# Mutating a minibinder against a Lactobacillus porci SGNH hydrolase

The surface this binder covers centres on a largely hydrophobic β-strand, together with the loop that follows it and the helices and loops on either side. It belongs to an SGNH hydrolase-type esterase domain-containing protein from Lactobacillus porci.

Target sequence: MAAGLPASKKLVLIGLGTNGYLEKSTITQTVKELKGREIYWINNNVDRDWEESNNELIAEAAKKYKNVHMIDWKNASMDHDEWFADGIHPTEDGIKAMTTLVARTILVDEGLKKF

The binder has 78 residues and pairs its first strand with that target strand.

Starting sequence: LDLEIFFDPGQVPSMEVPLDPDTGVHLRYRYDPATRTALSEILDADDNVLRRRTLDYTNRTVTNTDEDGNTITLPLPR

Co-folded model of the target and the binder:
Amino acid sequence: MAAGLPASKKLVLIGLGTNGYLEKSTITQTVKELKGREIYWINNNVDRDWEESNNELIAEAAKKYKNVHMIDWKNASMDHDEWFADGIHPTEDGIKAMTTLVARTILVDEGLKKF
Amino acid sequence: LDLEIFFDPGQVPSMEVPLDPDTGVHLRYRYDPATRTALSEILDADDNVLRRRTLDYTNRTVTNTDEDGNTITLPLPR
């Protein structure tokens, strides 16, 4: 066993809320079960009734919990119809854009914490 | 960095995320609709698997396999 193991950064990327209403109790339980992790929760851009409510709950969690960070996919993607096949599921270009946003957000946040 | 991914099943078919540009450590994620499972791997710059996670949406489990081959299966949240 290696001596002197460093404190590891343990991250979780969550993309939940695209296929139904989230409940606040579900978010609270998820954050509780992931105590000790940095949680990056992607909000939603879906042509569905639950989009607004779910994005509000995700934003509230990011304000309430210090270890919850929202990735604002909705704002980044709202003017890019070509990133969506059916208003819900991303195209190949949509996945590339989402990946770029995710990677950029995580790398910047983790780097900023080191400075 | 250790990154664990939870997407709604089928929302994202695949994704590759750089985790440490200095070392080349990265994550590869792929969802298989036929089995309703997602495979998530942490890889080094030579694509050696450092950690593997399998998400099984039918049985609602996550199976973690570390680089020594040790495996733990835990319930997947709804």
């Amino acid at each position: 066993m290696a001596a002197g193991l460093p404190a590891s950064k343990k991250l979780v990327l969550i993309g939940l809320g695209t296929n139904g209403y989230l409940e606040k109790s579900t978010i609270t339980q998820t954050v509780k079960e992931l105590k000790g992790r940095e949680i990056y929760w992607i909000n939603n851009n879906v042509d569905r009734d639950w989009e607004e409510s779910n994005n509000e709950l995700i934003a509230e969690a990011a304000k309430k919990y210090k270890n919850v960070h929202m990735i604002d996919w909705k704002n980044a993607s709202m003017d890019h119809d070509e990133w969506f096949a059916d208003g819900i599921h991303p195209t190949e270009d949509g996945i590339k854009a989402m990946t770029t946003l995710v990677a950029r957000t995580i790398l910047v946040d983790e780097g900023l914490k080191k400075f | 960095l250790d990154l664990e991914i939870f997407f709604d099943p089928g929302q994202v078919p695949s994704m590759e995320v750089p985790l440490d540009p200095d070392t080349g450590v990265h994550l590869r994620y792929r969802y298989d609709p036929a089995t309703r499972t997602a495979l998530s791997e942490i890889l080094d710059a030579d694509d050696n698997v450092l950690r593997r996670r399998t998400l099984d949406y039918t049985n609602r489990t996550v199976t973690n396999t570390d680089e020594d081959g040790n495996t733990i299966t835990l319930p997947l949240p709804r």

All structures here are computed, and every effect on binding is a model's judgement of the interface rather than a measurement. Each trial mutates the parent sequence, meaning the best design so far, and is compared with it. Residues belong to the binder unless identified as the target's.

## Trial 1: L1M and Q11Y

The prediction for L1M with Q11Y is that binding goes up. In its loop, Q11 touches target T18 and hydrogen-bonds to the backbone of target I88. Tyrosine trades that bond for contact with target P90 and M98, nonpolar partners that suit an aromatic ring. At the N-terminus, methionine keeps target L11 and also reaches target I106. Either mutation could account for the gain, and both enter the parent sequence.

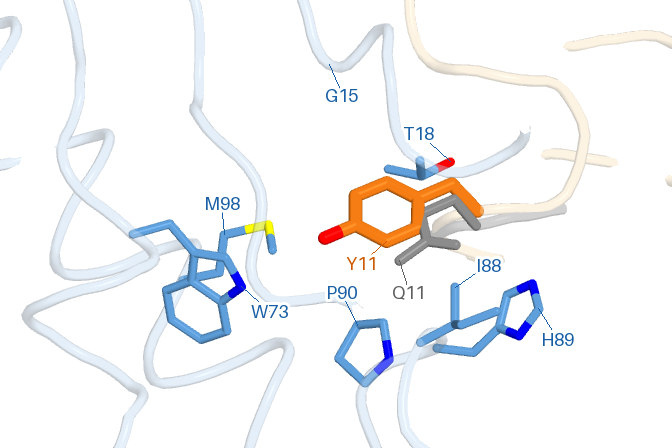
Q11Y, with the old side chain gray, the new one orange, and target residues including T18, I88, P90 and M98 blue. These views use one predicted model apiece and draw its polar contacts as dashes; the text goes by what most predictions agree on, which may be fewer bonds.

## Trial 2: D8Q and R51V

D8Q with R51V leaves the binder's modelled hold looser, so neither is kept. Just beyond the first strand, D8 hydrogen-bonds to the backbone of target G17 and T18 and to the latter's side chain. The longer, neutral glutamine exchanges these bonds for one to target N19. Since position 51 has no steady target contact, the lost network is the likelier cause.

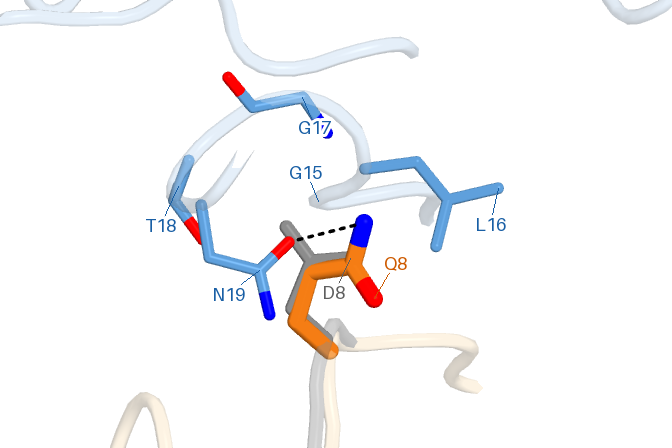
D8Q beside target G17, T18 and N19.

## Trial 3: T35S

The binder bearing T35S is predicted to engage the target about as tightly as the parent sequence does. Neither side chain at this loop position makes lasting contact with the target, and T35 stays.

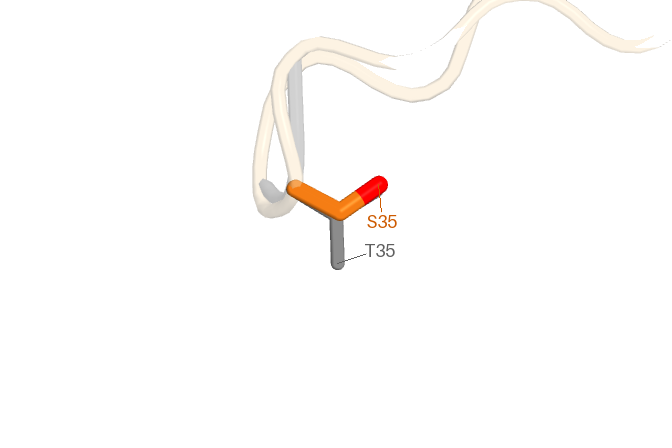
T35S, with no target residue near enough to draw.

## Trial 4: D2T

For D2T, computed binding is up, and the mutation is carried forward. Both residues make the same backbone hydrogen bonds to target K9 and L11, but β-branched threonine favors strands and may steady this pairing. Elsewhere, D66 replaces E4 in a salt bridge to target R37, D68 pairs with target K10, and I72 meets target L34.

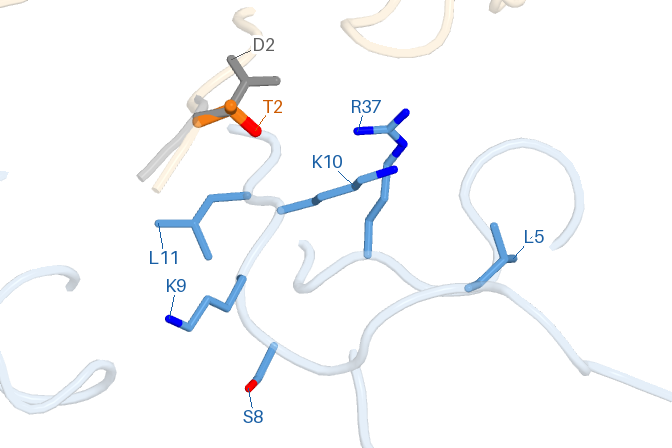
D2T near target K9, K10, L11 and R37.

## Trial 5: F6Y and L74F

Together, F6Y and L74F loosen the predicted hold and are dropped. Tyrosine preserves the contact of F6 with target V12 and its backbone pairing. In the seventh strand, however, L74 rests against target helix residues T30, E33 and L34, while phenylalanine finds no stable contact. The ring may be too bulky there, though the trial does not separate the mutations.

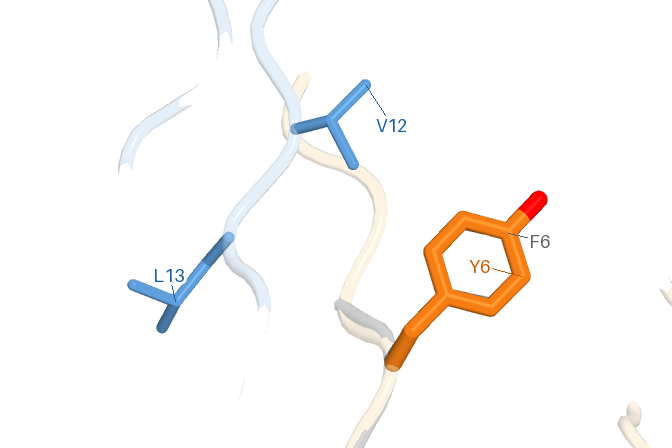
F6Y alongside target V12 and L13.

## Trial 6: F7V

With F7V, the binder is expected to engage the target far less tightly, so F7 stays. From the first strand, its ring lies against target L13, G15 and I42, whereas valine reaches only target G15. M15 also loses target M98. The smaller side chain probably leaves a hydrophobic space unfilled at the centre of the interface.

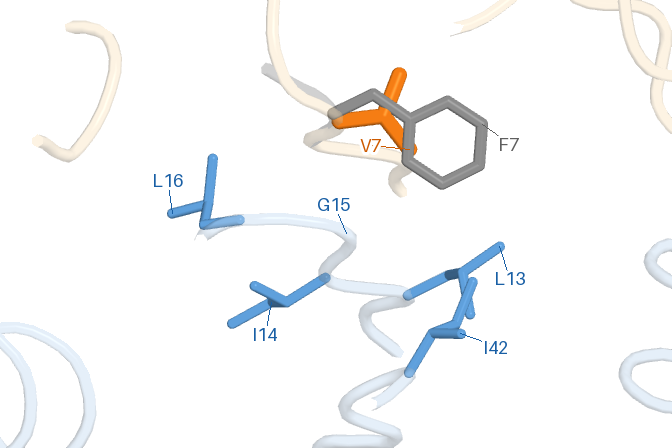
F7V among target L13, G15 and I42.

## Trial 7: D8T and I72R

The computed call on D8T with I72R is that binding falls steeply, and neither is retained. Threonine still hydrogen-bonds to target G15 and T18, but loses aspartate's bonds to the backbone of target G17 and T18. Glutamine loses these too, which suggests that the loop needs a short carboxylate. Meanwhile, arginine at position 72 gives up target L34 and may be repelled by target R37, so both mutations could contribute.

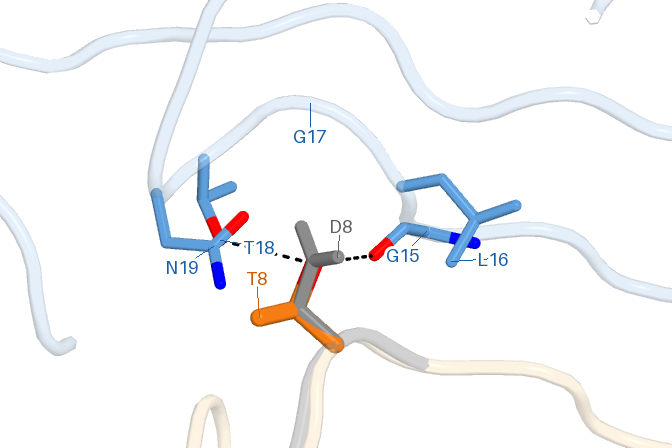
D8T against the target stretch from G15 to N19.

## Trial 8: R60D

R60D tightens the modelled hold and joins the parent sequence. Neither residue at this loop position touches the target steadily. R78 gains a backbone hydrogen bond to target Y21, which may help, but the contacts do not explain how the charge reversal brings this about.

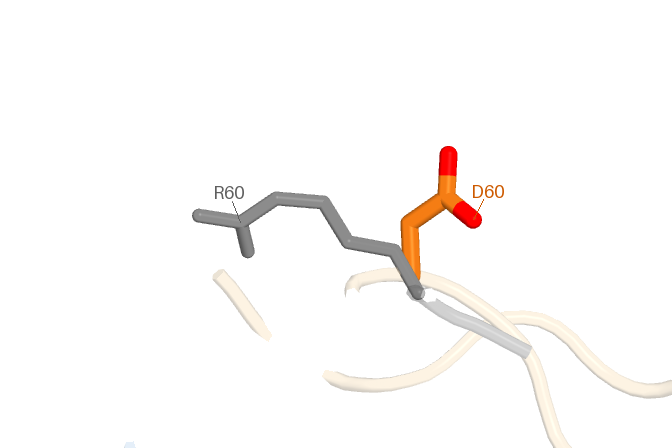
R60D, with no target residue within drawing range.

## Trial 9: V12I

The V12I binder is predicted to engage the target much as the parent sequence does. This loop residue keeps target P90 and swaps target I95 for M98, apparently an even exchange of nonpolar contacts. Valine remains.

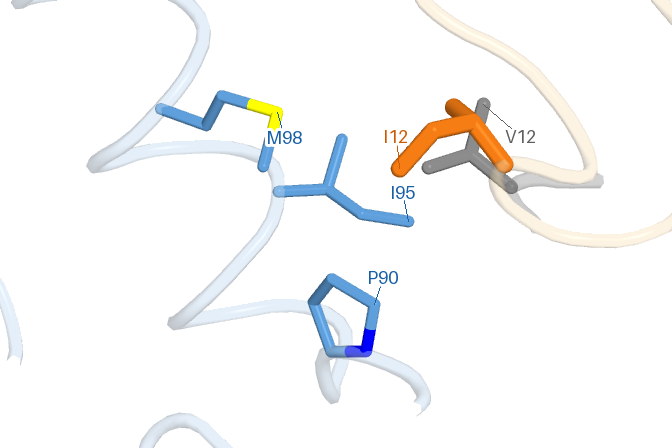
V12I near target P90, I95 and M98.

## Trial 10: V17L and D56E

Predicted binding rises with V17L and D56E, and both are adopted. In the second strand, V17 only grazes target T99 and V102, while the longer leucine settles against target V102 and A103. Position 56 has no steady target contact, making better packing on the helix the likelier explanation. The salt bridges from D66 and D68 disappear, so they seem dispensable.

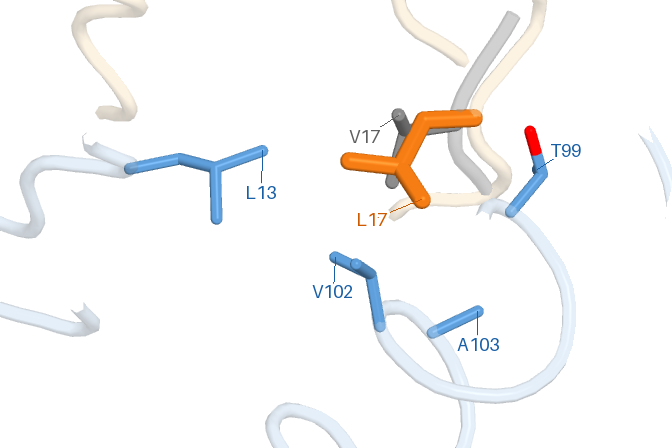
V17L facing target T99, V102 and A103.

## Trial 11: P75N

P75N leaves the computed hold about as it was and is not kept. Proline in the seventh strand leans on target T26 and Q29, whereas asparagine merely brushes them and target L16. That packing appears to contribute little.

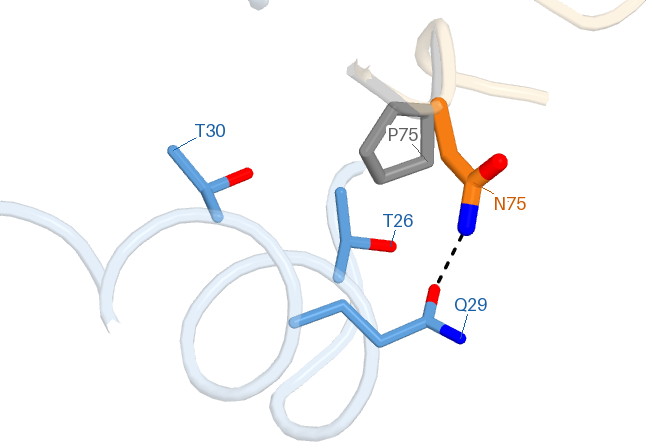
P75N beside target T26, Q29 and T30.

## Trial 12: L3F

Carrying L3F, the binder is expected to bind about as tightly as before. This first-strand position keeps target L11 and exchanges target V12 for L13 and I106, while M1 loses target L11. The gains and losses may cancel, and L3 stays.

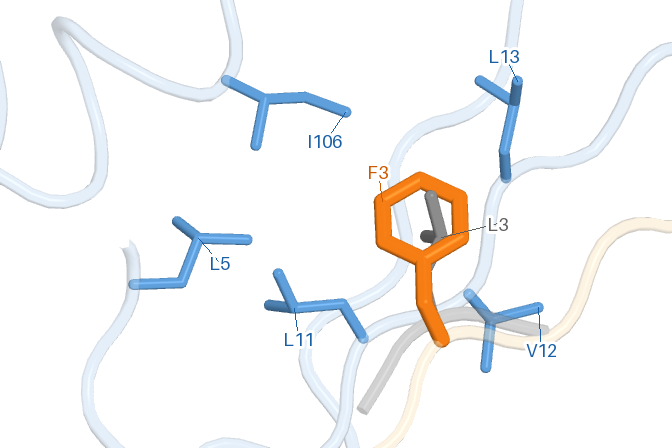
L3F among target L11, V12, L13 and I106.

## Trial 13: T2V and M15F

For T2V with M15F, predicted binding is flat, and the parent sequence stands. Valine loses the backbone bond to target K9, keeps the one to target L11 and touches target K10. Like threonine it is β-branched, consistent with strand preference mattering here. In the second strand, phenylalanine retains methionine's contact with target T99 but not with target M98.

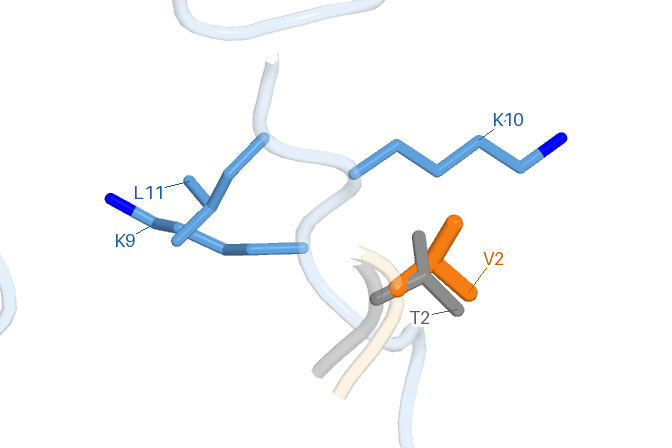
T2V next to target K9, K10 and L11.

## Trial 14: L17A and P18D

L17A with P18D slackens the modelled hold, and both are discarded. Alanine falls short of target V102 and A103, aspartate loses proline's contact with target A103, and P21 parts from target L107. The binder seems to need nonpolar bulk along this helix, although each mutation's share is unknown.

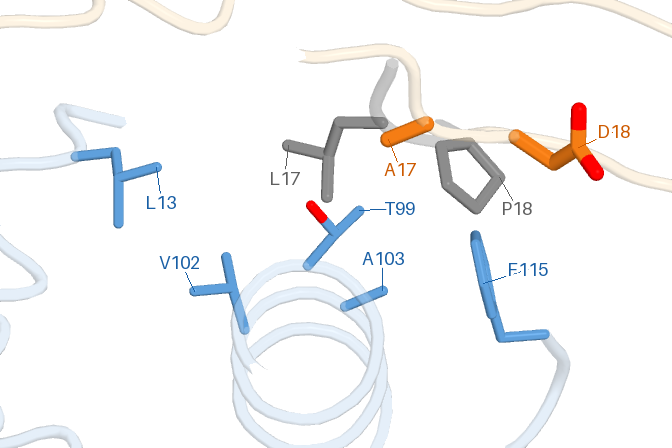
L17A and P18D opposite target T99, V102 and A103.

## Trial 15: F6T and S14T

The binder with F6T and S14T matches the parent sequence in predicted tightness, and neither is adopted. T6 touches target L16 instead of V12 but preserves the backbone bonds to target L13 and G15, suggesting that these matter more than the ring. Position 14 only skims target I95 with either side chain.

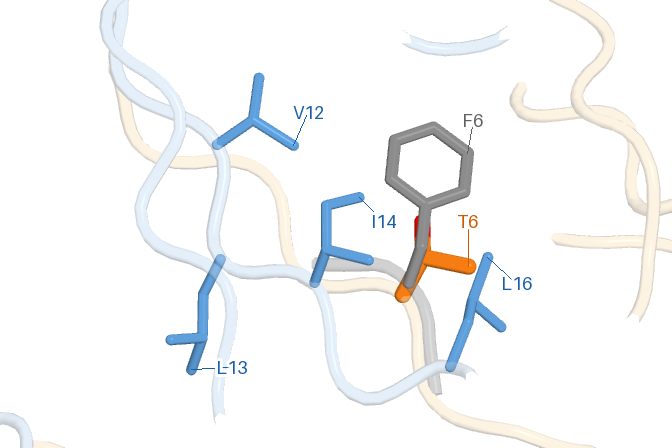
F6T alongside target V12, L13 and L16.

## Trial 16: I72F

The call for I72F is that computed binding stays level. Isoleucine lightly touches target L34 and R37, while phenylalanine sits against both and adds target E33. The extra contact brings no evident benefit, and I72 remains.

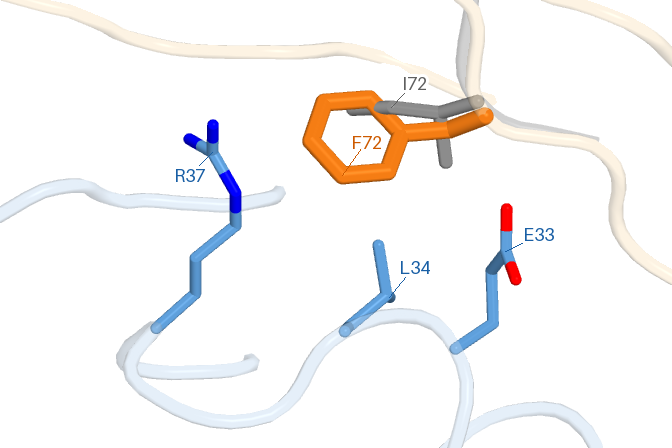
I72F by target E33, L34 and R37.

## Trial 17: L3I

L3I leaves the predicted hold essentially unchanged, so leucine stays. Isoleucine keeps target L11 and loses target V12. Taken with L3F, this suggests that position 3 accepts several hydrophobic shapes.

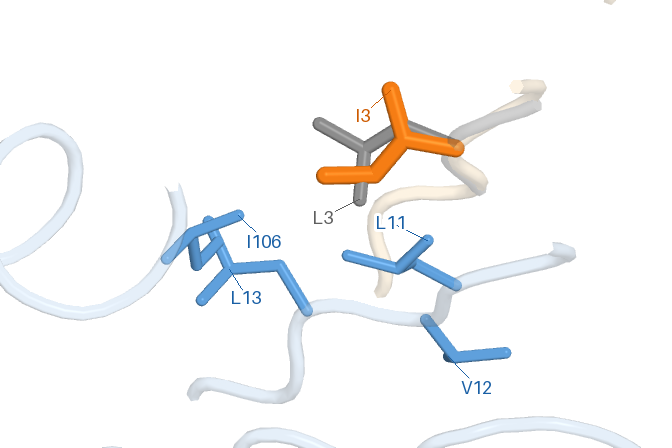
L3I near target L11 and V12.

## Trial 18: T73V and P77A

With T73V and P77A, the binder is modelled to engage about as tightly as the parent sequence, and neither is kept. Position 73 makes only glancing contact with target E33 either way. In the C-terminal loop, alanine retains target G20 and L22 and gives up proline's contacts with target L16 and G17, at no apparent cost.

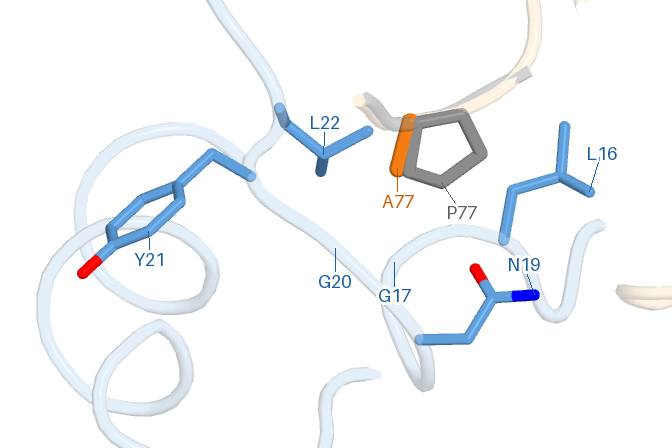
P77A beside target L16, G17, G20 and L22.

## Trial 19: G10N and P77L

Expected binding goes down with G10N and P77L, and both are dropped. In its loop, N10 gains a backbone hydrogen bond to target H89, but Y11 loses contact with that histidine. Leucine at position 77 trades target L16 and G20 for T26, and R78 loses its bond to target Y21. Either larger side chain may displace its neighbor.

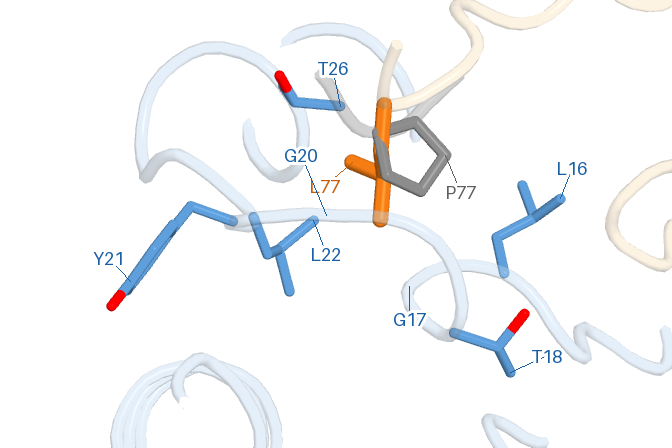
P77L among target G17, G20, Y21, L22 and T26.

## The resulting design

The best design comes from trial 10 and carries L1M, D2T, Q11Y, V17L, D56E and R60D. It is predicted to bind far better than the starting sequence, and its interface is modelled with confidence.

Final sequence: MTLEIFFDPGYVPSMELPLDPDTGVHLRYRYDPATRTALSEILDADDNVLRRRTLEYTNDTVTNTDEDGNTITLPLPR

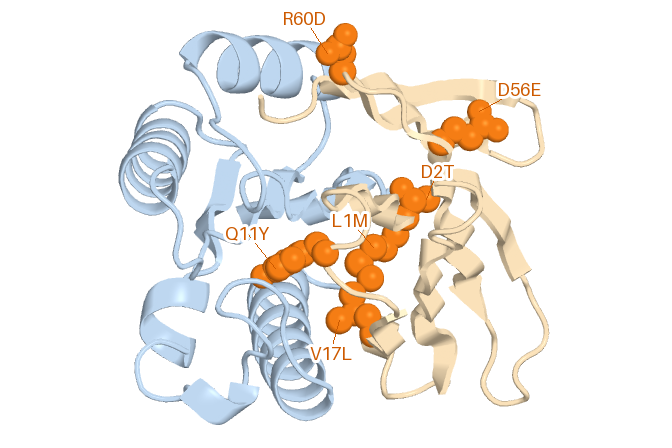
The whole final complex, with the target pale blue, the binder pale orange and side chains that differ from the start as orange spheres.

## What this target wants from a binder

The predictions favor a strand whose backbone pairs with the target from K9 to G15. Along it, they prefer a β-branched residue at position 2 and a large hydrophobic side chain, phenylalanine, at position 7, followed by aspartate at 8 to bond with the target loop at G17 and T18. Positions 3 and 6 appear more tolerant.

Around that strand, the favored designs place nonpolar groups on the flanks: Y11 against target P90 and M98, L17 and P18 on the helix at target V102 and A103, and L74 by target L34. The evidence for these comes from paired mutations. Aspartate at position 60 is also favored, apparently indirectly.

The clearest change to avoid is shrinking F7. The paired trials also caution against replacing D8, stripping nonpolar bulk from positions 17 and 18, putting arginine at 72, and enlarging positions 10, 74 or 77.